Reshaping an antibody against a Burkholderiales zinc ribbon protein

The starting design is an antibody Fv whose loops lie across the strands of a zinc ribbon domain-containing protein from Burkholderiales, with the heavy chain also reaching a helical patch. All structures and binding effects here come from computation, not experiment.

Target: MKIKSITNQHRRDFTAVYECQHCGHEQKGDGYDDAYFHEKVIPAMKCASCGKDGNEVTSVPSVPAHAVL

Starting design: VH: QVQLVQSGAEVKKPGASVKVSCKASGYTFTNYRINWMRQAPGQGLEWMGWILVLEGYPKYADKFQGRVTFTLDTSISTAYMELSRLRSDDTAVYYCARSENFGTYGFDYWGQGTLVTVSS VL: DVVMTQSPLSLPVTLGQPASISCRSSQSLVLSDGDTYLHWYLQKPGQSPQLLIYKVSNRASGVPDRFSGSGSGTDFTLKISRVEAEDVGVYYCMQNRGGRPTFGQGTKLEIK

This is the structural model for those sequences.
Amino acid sequence: MKIKSITNQHRRDFTAVYECQHCGHEQKGDGYDDAYFHEKVIPAMKCASCGKDGNEVTSVPSVPAHAVL
Amino acid sequence: QVQLVQSGAEVKKPGASVKVSCKASGYTFTNYRINWMRQAPGQGLEWMGWILVLEGYPKYADKFQGRVTFTLDTSISTAYMELSRLRSDDTAVYYCARSENFGTYGFDYWGQGTLVTVSS
Amino acid sequence: DVVMTQSPLSLPVTLGQPASISCRSSQSLVLSDGDTYLHWYLQKPGQSPQLLIYKVSNRASGVPDRFSGSGSGTDFTLKISRVEAEDVGVYYCMQNRGGRPTFGQGTKLEIK
Repeated sequence: MKIKSITNQHRRDFTAVYECQHCGHEQKGDGYDDAYFHEKVIPAMKCASCGKDGNEVTSVPSVPAHAVL
Repeated sequence: QVQLVQSGAEVKKPGASVKVSCKASGYTFTNYRINWMRQAPGQGLEWMGWILVLEGYPKYADKFQGRVTFTLDTSISTAYMELSRLRSDDTAVYYCARSENFGTYGFDYWGQGTLVTVSS
Repeated sequence: DVVMTQSPLSLPVTLGQPASISCRSSQSLVLSDGDTYLHWYLQKPGQSPQLLIYKVSNRASGVPDRFSGSGSGTDFTLKISRVEAEDVGVYYCMQNRGGRPTFGQGTKLEIK
């Protein structure tokens, strides 16, 4: 999965719409705004529709942990 | 059948640590979070944090930050909660519960609870 | 922290009669994604909590249709249309607005 949009944020706690890079499925969920969560946790999230994650070899760069504070 | 089985009751002295285990069965352990709650005698429920099992990534409630540690042994589908520097007001039943990885659907299965008594 | 306040704290009910439990939050639970992350649990005597209702009004699997949830913003209600003996226990609301859940103090339902 990857972040499509941030729907709420308070300090480092956020909620988002996540999007599958493979099938485009959208999933609401929470998150934490640190480097590990952005670079390791989000790419490992499995899509509920197709079962794939973002850790396959792709050209899509990781989202920086400090994109929004 | 989804099941979470916790370790037995413990009696501790102030200043000690306690480690509670939560063994999962009946589902793919790495596909879910494990949440930890506690309930003091005659009191309500308090969320302590969760761990994302696949990544081993914990989030702690602010009240417990610096005193609680969540760990895993995925080879035996088991989560652990360790609480240090125990006080008498840490006397409670401690629960593990699973949730899906997005935090949207609440806590669908709970362990049976583990009573931790802290007394001098 | 979001404080959840339940009323009443004790609810004696005659078997077969309706029951209603209120839960209020210190902040609005409405997010810009259109969802409201308010859940209800029942803790029967000597048991662990069990999920009844998720996201205000959705019944969890195996929950009888005599249980219903409603509300919006800061005010939420759990209703039981006809109380049965198996409904005895403590009811908790829980919010998860920002990924840090907090519970109401509980409502003890008893048959009088």

Heavy and light chain residues carry H: and L: and are numbered sequentially along each chain; unprefixed residues belong to the target. H:Leu52, H:Glu55 and H:Tyr57 cover the helical patch around Val41, while H:Phe102 sits between the strands and Met45. Salt bridges join H:Arg33 to Asp30, H:Lys59 and L:Arg100 to Asp13, and L:Asp35 to Lys28.

Q: What happens if we mutate H:Phe102 to Leu and L:Asp35 to Gln?

A: Computed binding goes down sharply, and no reliable bound structure emerges. The phenyl ring rests against Tyr18, Gln27, Gly29 and Met45. Leucine may underfill that site, and neutral glutamine cannot form a salt bridge with Lys28.

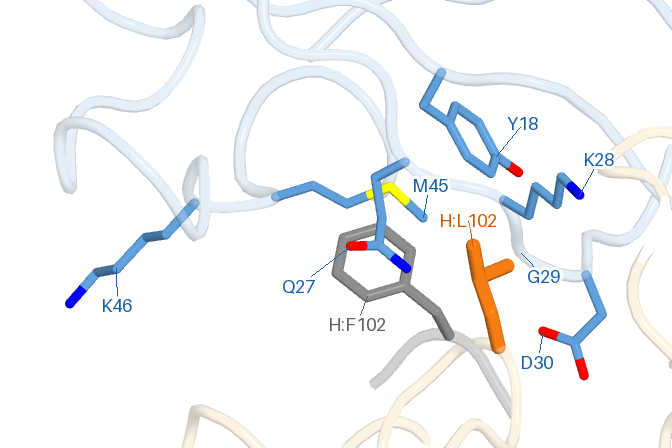
H:Phe102 to Leu, overlaid on the earlier pose near Tyr18, Gln27 and Met45, with the old side chain gray, the new orange and target residues blue. The close-ups each come from a single predicted structure, whose polar contacts are dashed; the text counts only contacts that most of the models share.

Q: How about H:Leu54 to Ile, L:Leu31 to Asp and L:Asn96 to Asp?

A: The predicted effect is strongly negative, leaving the pose uncertain. Of these residues, only L:Leu31 has substantial contact, with Asn8 and Thr15, and burying a charge there may be costly.

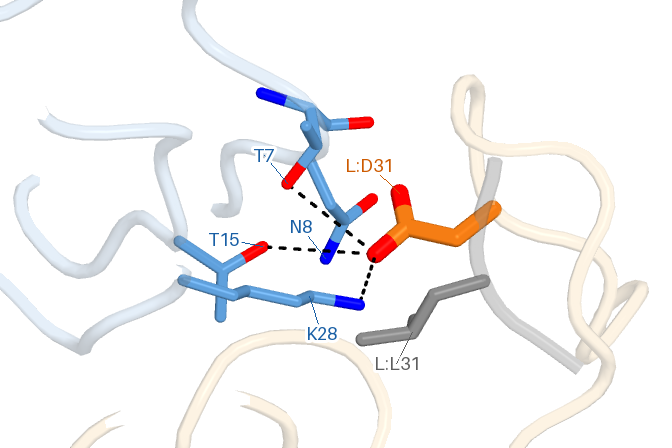
L:Leu31 to Asp beside Thr7, Asn8 and Thr15.

Q: And H:Glu55 to Val, H:Phe102 to Asp and L:Leu31 to Ser?

A: This variant is expected to be a far weaker binder and cannot be placed reliably. All the replaced residues lie against the target, H:Glu55 at Val41 and Ala44. Aspartate seems especially ill suited to the ring's largely nonpolar site.

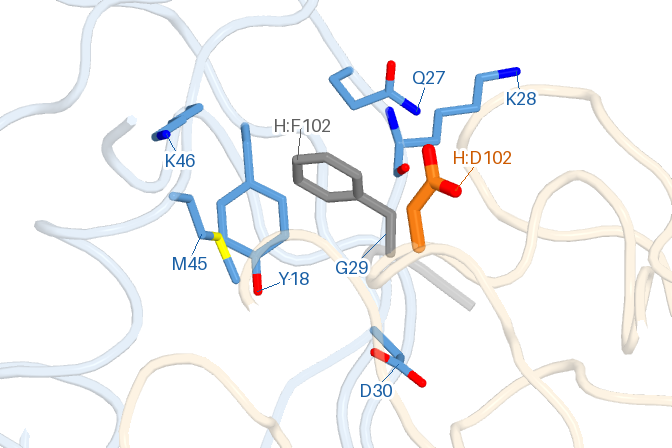
H:Phe102 to Asp on the earlier pose, near Tyr18, Asp30 and Met45.

Q: What follows from H:Leu54 to Pro, H:Pro58 to Ala, H:Thr104 to Gly and L:Gly98 to Leu?

A: Computed binding drops steeply, with no dependable pose. The original residues at most brush the target, so lost contacts explain little. Exchanging prolines and glycines may reshape the loops.

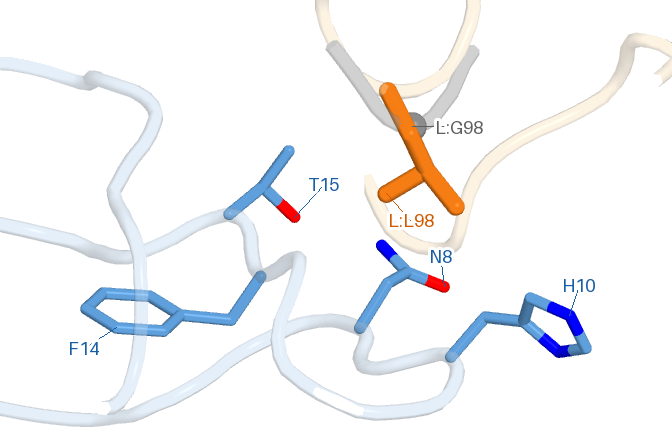
L:Gly98 to Leu near Asn8, His10, Phe14 and Thr15.

Q: Suppose we change H:Tyr57 to Leu and L:Leu31 to Phe?

A: The predicted effect is very negative, and the placement is unresolved. The tyrosine hydrogen bonds to Asp34 and nestles against Tyr36, Phe37 and Val41. Leucine lacks its ring and hydroxyl, while phenylalanine could crowd Asn8 and Thr15.

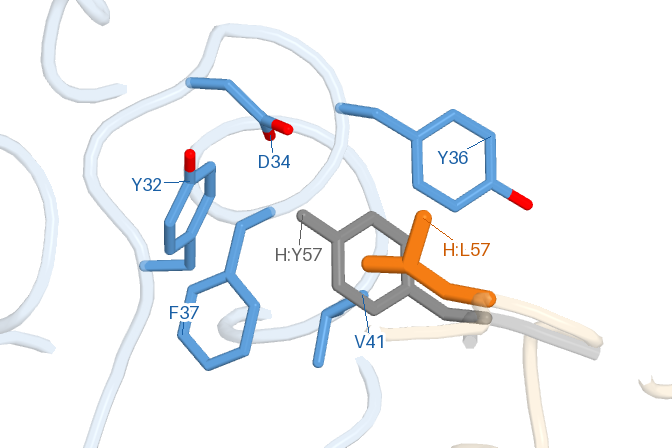
H:Tyr57 to Leu on the earlier pose, facing Asp34, Tyr36, Phe37 and Val41.

Q: What about H:Phe102 to Lys, L:Tyr37 to Asn, L:Arg97 to Phe and L:Arg100 to Ser?

A: A much weaker binder is expected, without a trustworthy structure. Likely costs are trading the well-packed ring for a charge and removing the salt bridge from L:Arg100 to Asp13.

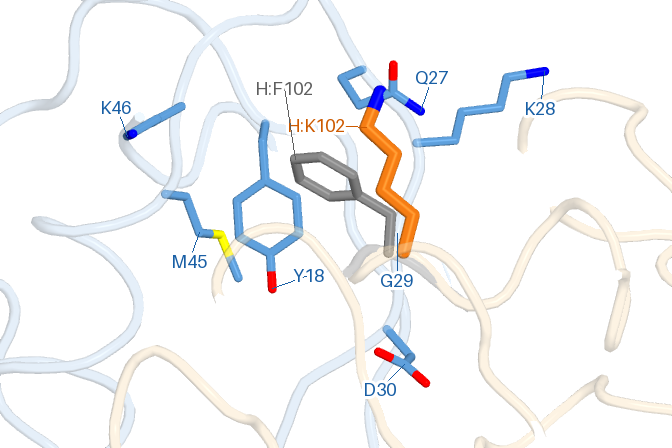
H:Phe102 to Lys on the earlier pose, near Tyr18, Gln27 and Met45.

Q: How do H:Leu54 to Asn, L:Tyr37 to Leu and L:Arg97 to Lys fare?

A: Computed binding goes down. L:Lys97 settles against Asn8 and L:Asp33 trades a hydrogen bond to Lys28 for a salt bridge, but L:Leu37 loses the tyrosine's faint touch on Lys28 and H:Leu52 leaves Val41. H:Asn54 only grazes Ala44 and Lys46. These mixed changes identify no single cause.

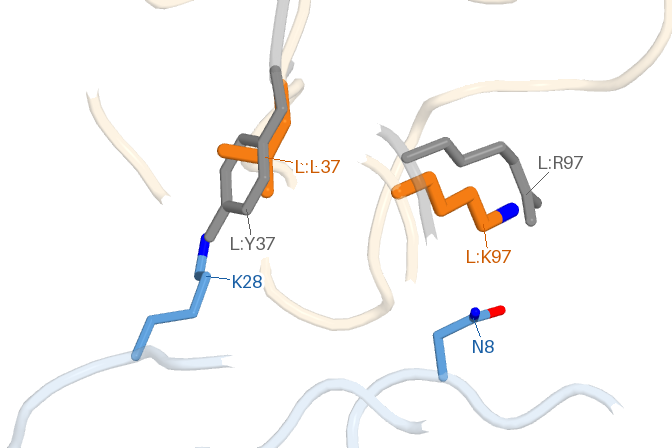
L:Arg97 to Lys and L:Tyr37 to Leu with Asn8 and Lys28.

Q: What comes of H:Tyr57 to Ile with L:Asp35 to Asn?

A: The predicted effect is heavily negative, and no pose is convincing. The variant gives up both the ring on the helical patch and a charge paired with Lys28; either loss could matter.

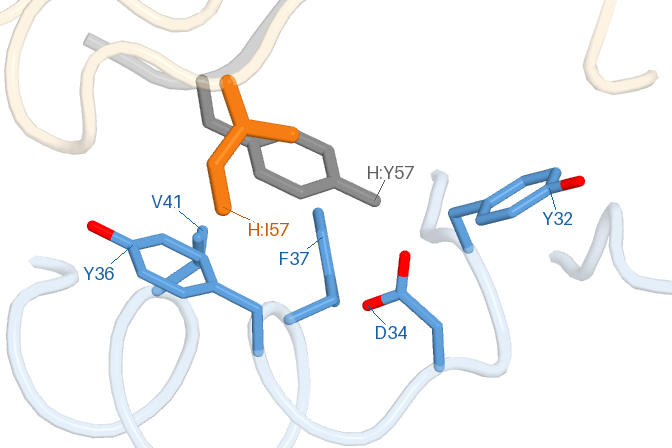
H:Tyr57 to Ile on the earlier pose, beside Tyr36, Phe37 and Val41.

Q: And H:Trp50 to His with L:Asp33 to Pro?

A: Computed binding goes up, so this variant replaces the start as the best design so far. The contacts do not readily explain why. H:Trp50 only skims Asp30 and histidine makes no lasting contact, while proline loses the aspartate's snug fit against Thr7 and Lys28. L:Ser32 shifts its hydrogen bond from Thr7 to Lys28.

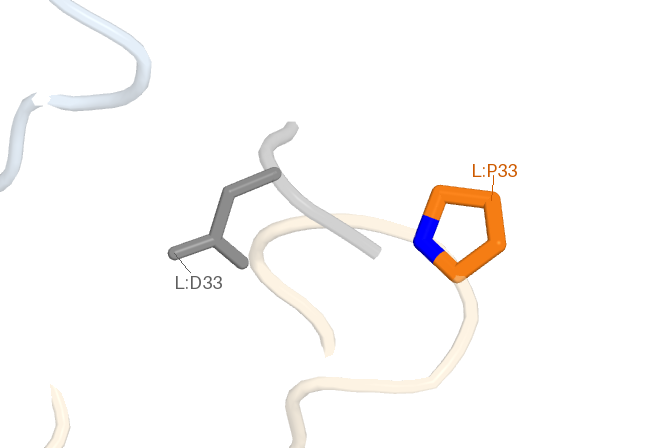
L:Asp33 to Pro, with the old binder laid onto the new pose and no target residue close enough to draw.

Q: What do H:Gly103 to Leu and L:Gly98 to Asn do?

A: This is expected to be a far weaker binder than the best design so far. Where glycine brushed Asp30, H:Leu103 presses on Thr15, Gly29 and Asp30, and the backbone hydrogen bond between H:Phe102 and Asp30 disappears. The added bulk may pry the loop from the strand. L:Asn98 makes only glancing contact here.

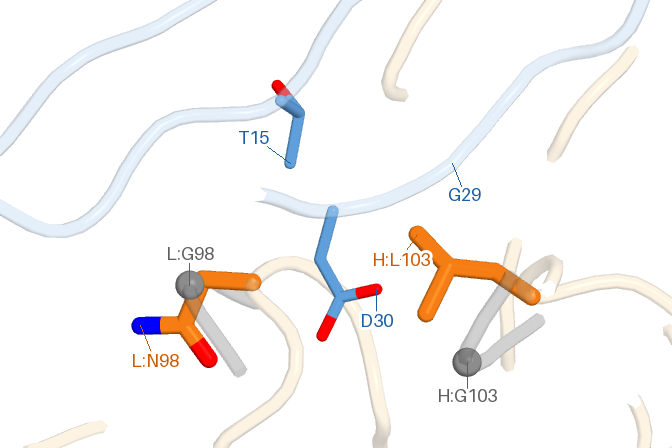
H:Gly103 to Leu and L:Gly98 to Asn near Thr15, Gly29 and Asp30.

Q: Suppose we combine L:Leu31 to Thr, L:Arg97 to Leu and L:Gly98 to Asn?

A: The predicted effect is positive, and all three mutations carry forward. Glycine hardly reached Asp13, but L:Asn98 now hydrogen bonds to Asn8 and Thr15 and lies against Asp13 and Phe14. L:Leu97 closes on Asn8, and L:Thr31 keeps contact with Thr15. An amide, both donor and acceptor, plausibly suits these polar strands, though the previous variant suggests its fit depends on its neighbours.

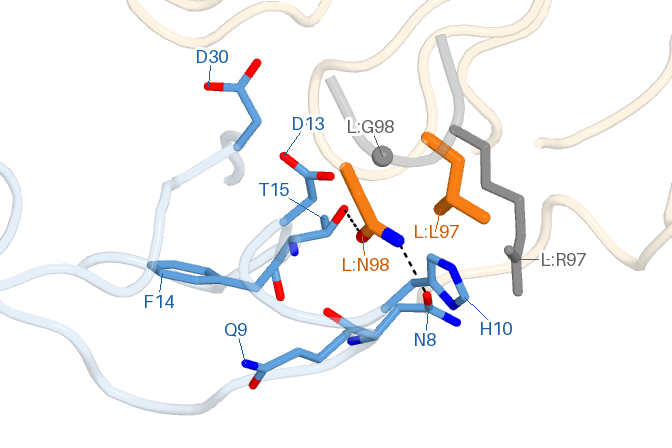
L:Gly98 to Asn and L:Arg97 to Leu beside Asn8, Asp13, Phe14 and Thr15.

Q: What about H:Tyr57 to Leu, L:Asp35 to Gln, L:Asn98 to Leu and L:Gly99 to Glu?

A: Computed binding falls a long way, and the complex is poorly defined. The tyrosine ring, a charge facing Lys28 and the asparagine's amide all go, while glutamate may repel nearby Asp30.

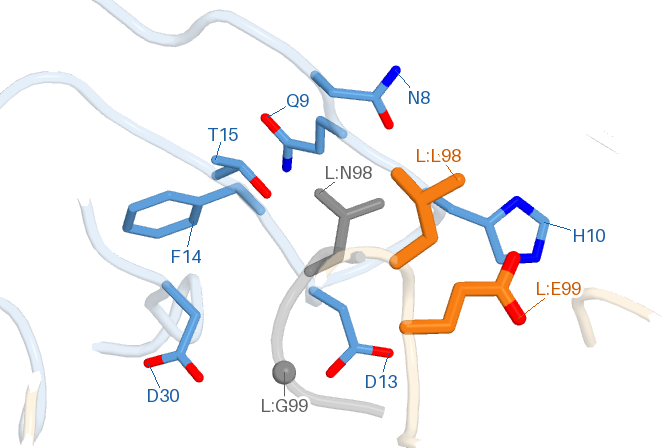
L:Asn98 to Leu and L:Gly99 to Glu on the earlier pose, near Asn8, Thr15 and Asp30.

Q: How do H:Leu54 to Asn, H:Thr104 to Gly, L:Val30 to Thr and L:Pro33 to Asp fare?

A: The variant is expected to be a stronger binder and becomes the best design so far. H:Asn54 hydrogen bonds to the backbone of Ala44, a residue leucine merely grazed, and leans on Lys46. The restored L:Asp33 meets Thr7 and replaces proline's backbone hydrogen bond to Lys28 with a salt bridge. L:Thr31 gains Thr7 and Asn8, although H:Glu55 and H:Tyr57 lose hydrogen bonds. Both heavy chain mutations appeared in unfavorable variants, so the credit belongs to the combination.

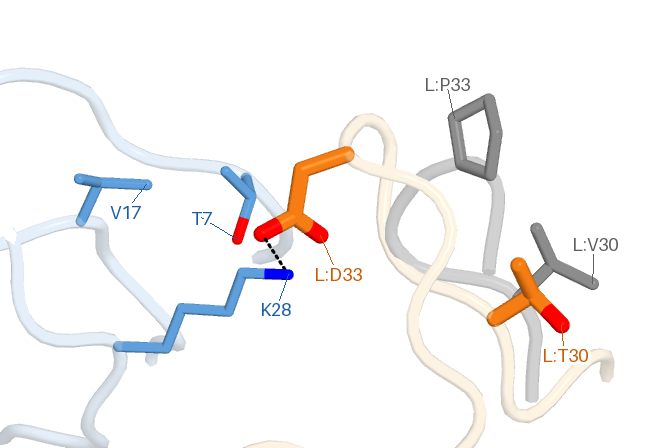
L:Pro33 to Asp and L:Val30 to Thr near Thr7, Val17 and Lys28, with the old binder laid onto the new pose.

Q: What happens with L:Leu97 to Ile and L:Gly99 to Ala?

A: The predicted effect is negative. Isoleucine keeps the Asn8 contact, but alanine presses on Asp30, which loses its backbone hydrogen bond with H:Phe102. Even a methyl group may be too much here.

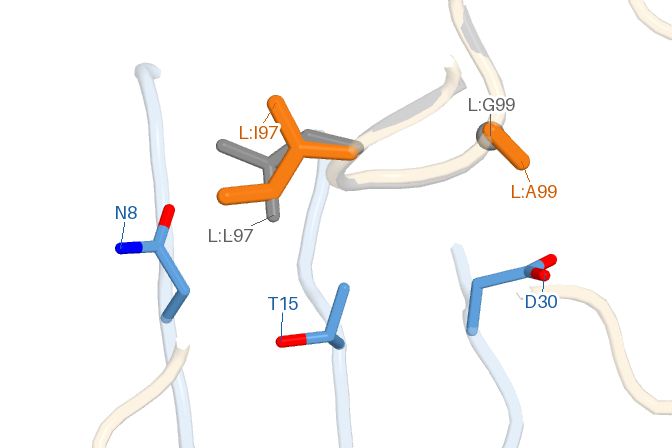
L:Leu97 to Ile and L:Gly99 to Ala with Asn8, Thr15 and Asp30.

Q: And H:Gly104 to Asp with L:Asp35 to Glu?

A: Computed binding goes down. Glutamate preserves the Lys28 salt bridge and H:Asp104, like glycine, stays clear of the target. However, H:Phe102 loses Met1, Gly29 and its Asp30 hydrogen bond, while H:Gly103 pairs with the Lys28 backbone, suggesting the loop has slipped.

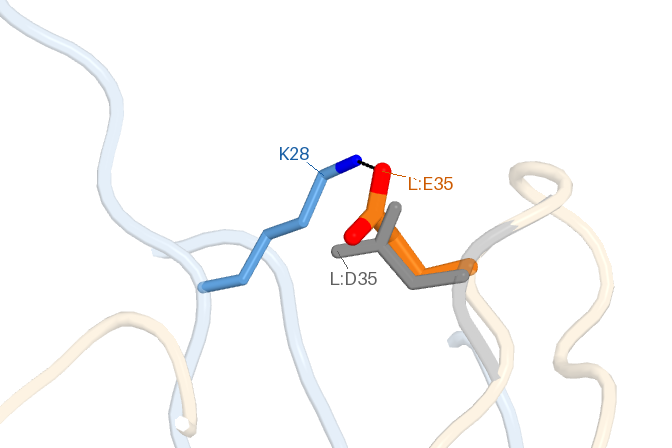
L:Asp35 to Glu opposite Lys28.

Q: What follows from H:Gly104 to Ala, L:Thr31 to Ser, L:Ser32 to Glu and L:Asn98 to Trp?

A: A much weaker binder is expected. Tryptophan reaches His10 but forfeits the hydrogen bonds to Asn8 and Thr15. L:Ser31 sits more loosely than threonine, and L:Glu32 loses serine's side-chain hydrogen bond to Thr7. Bulk seems a poor substitute for polar fit.

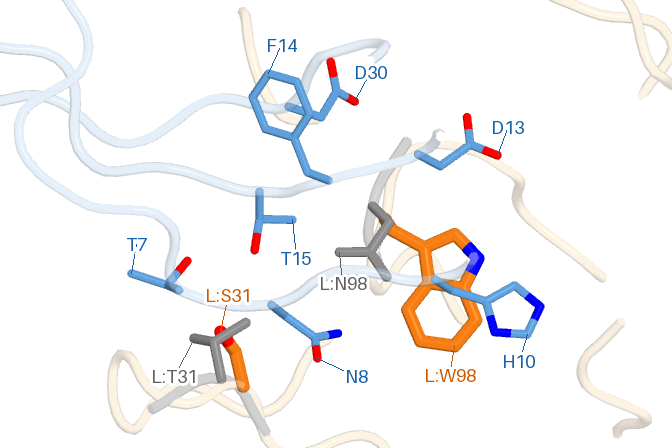
L:Asn98 to Trp and L:Thr31 to Ser near Thr7, Asn8, His10 and Thr15.

The best design overall is expected to be a far stronger binder than the start. It carries H:Trp50 to His, H:Leu54 to Asn, H:Thr104 to Gly, L:Val30 to Thr, L:Leu31 to Thr, L:Arg97 to Leu and L:Gly98 to Asn.

Final design: VH: QVQLVQSGAEVKKPGASVKVSCKASGYTFTNYRINWMRQAPGQGLEWMGHILVNEGYPKYADKFQGRVTFTLDTSISTAYMELSRLRSDDTAVYYCARSENFGGYGFDYWGQGTLVTVSS VL: DVVMTQSPLSLPVTLGQPASISCRSSQSLTTSDGDTYLHWYLQKPGQSPQLLIYKVSNRASGVPDRFSGSGSGTDFTLKISRVEAEDVGVYYCMQNLNGRPTFGQGTKLEIK

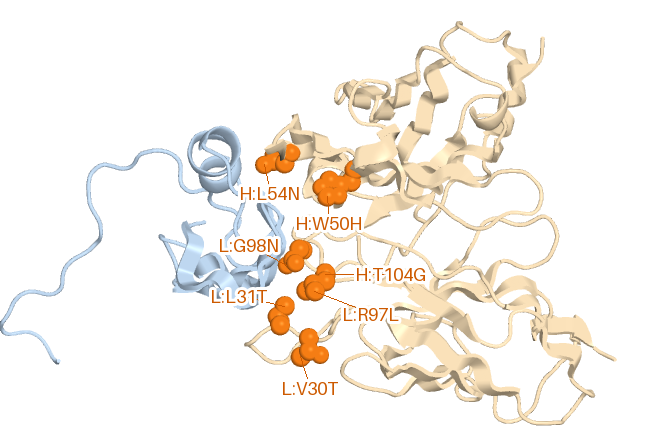
The whole final complex, with the target pale blue, the binder pale orange and side chains that differ from the start as orange spheres.

What does this target want? Mutations always came in groups, so single-position preferences are inferences. The predictions favor aromatic anchors: H:Phe102 between Tyr18 and Met45, and H:Tyr57 on the helical patch. They favor complementary charges, with H:Arg33 facing Asp30, H:Lys59 and L:Arg100 facing Asp13, and L:Asp33 and L:Asp35 facing Lys28. Compact polar residues complete the fit: L:Thr31, L:Ser32 and L:Asn98 along Thr7, Asn8 and Thr15, and H:Asn54 at Ala44.

The predictions disfavor removing the aromatic rings, neutralizing the salt bridges, or replacing L:Asn98 with a hydrophobic residue. They also disfavor enlarging H:Gly103 or L:Gly99 beside Asp30, and other changes that disturb the backbone pairing between Asp30 and H:Phe102.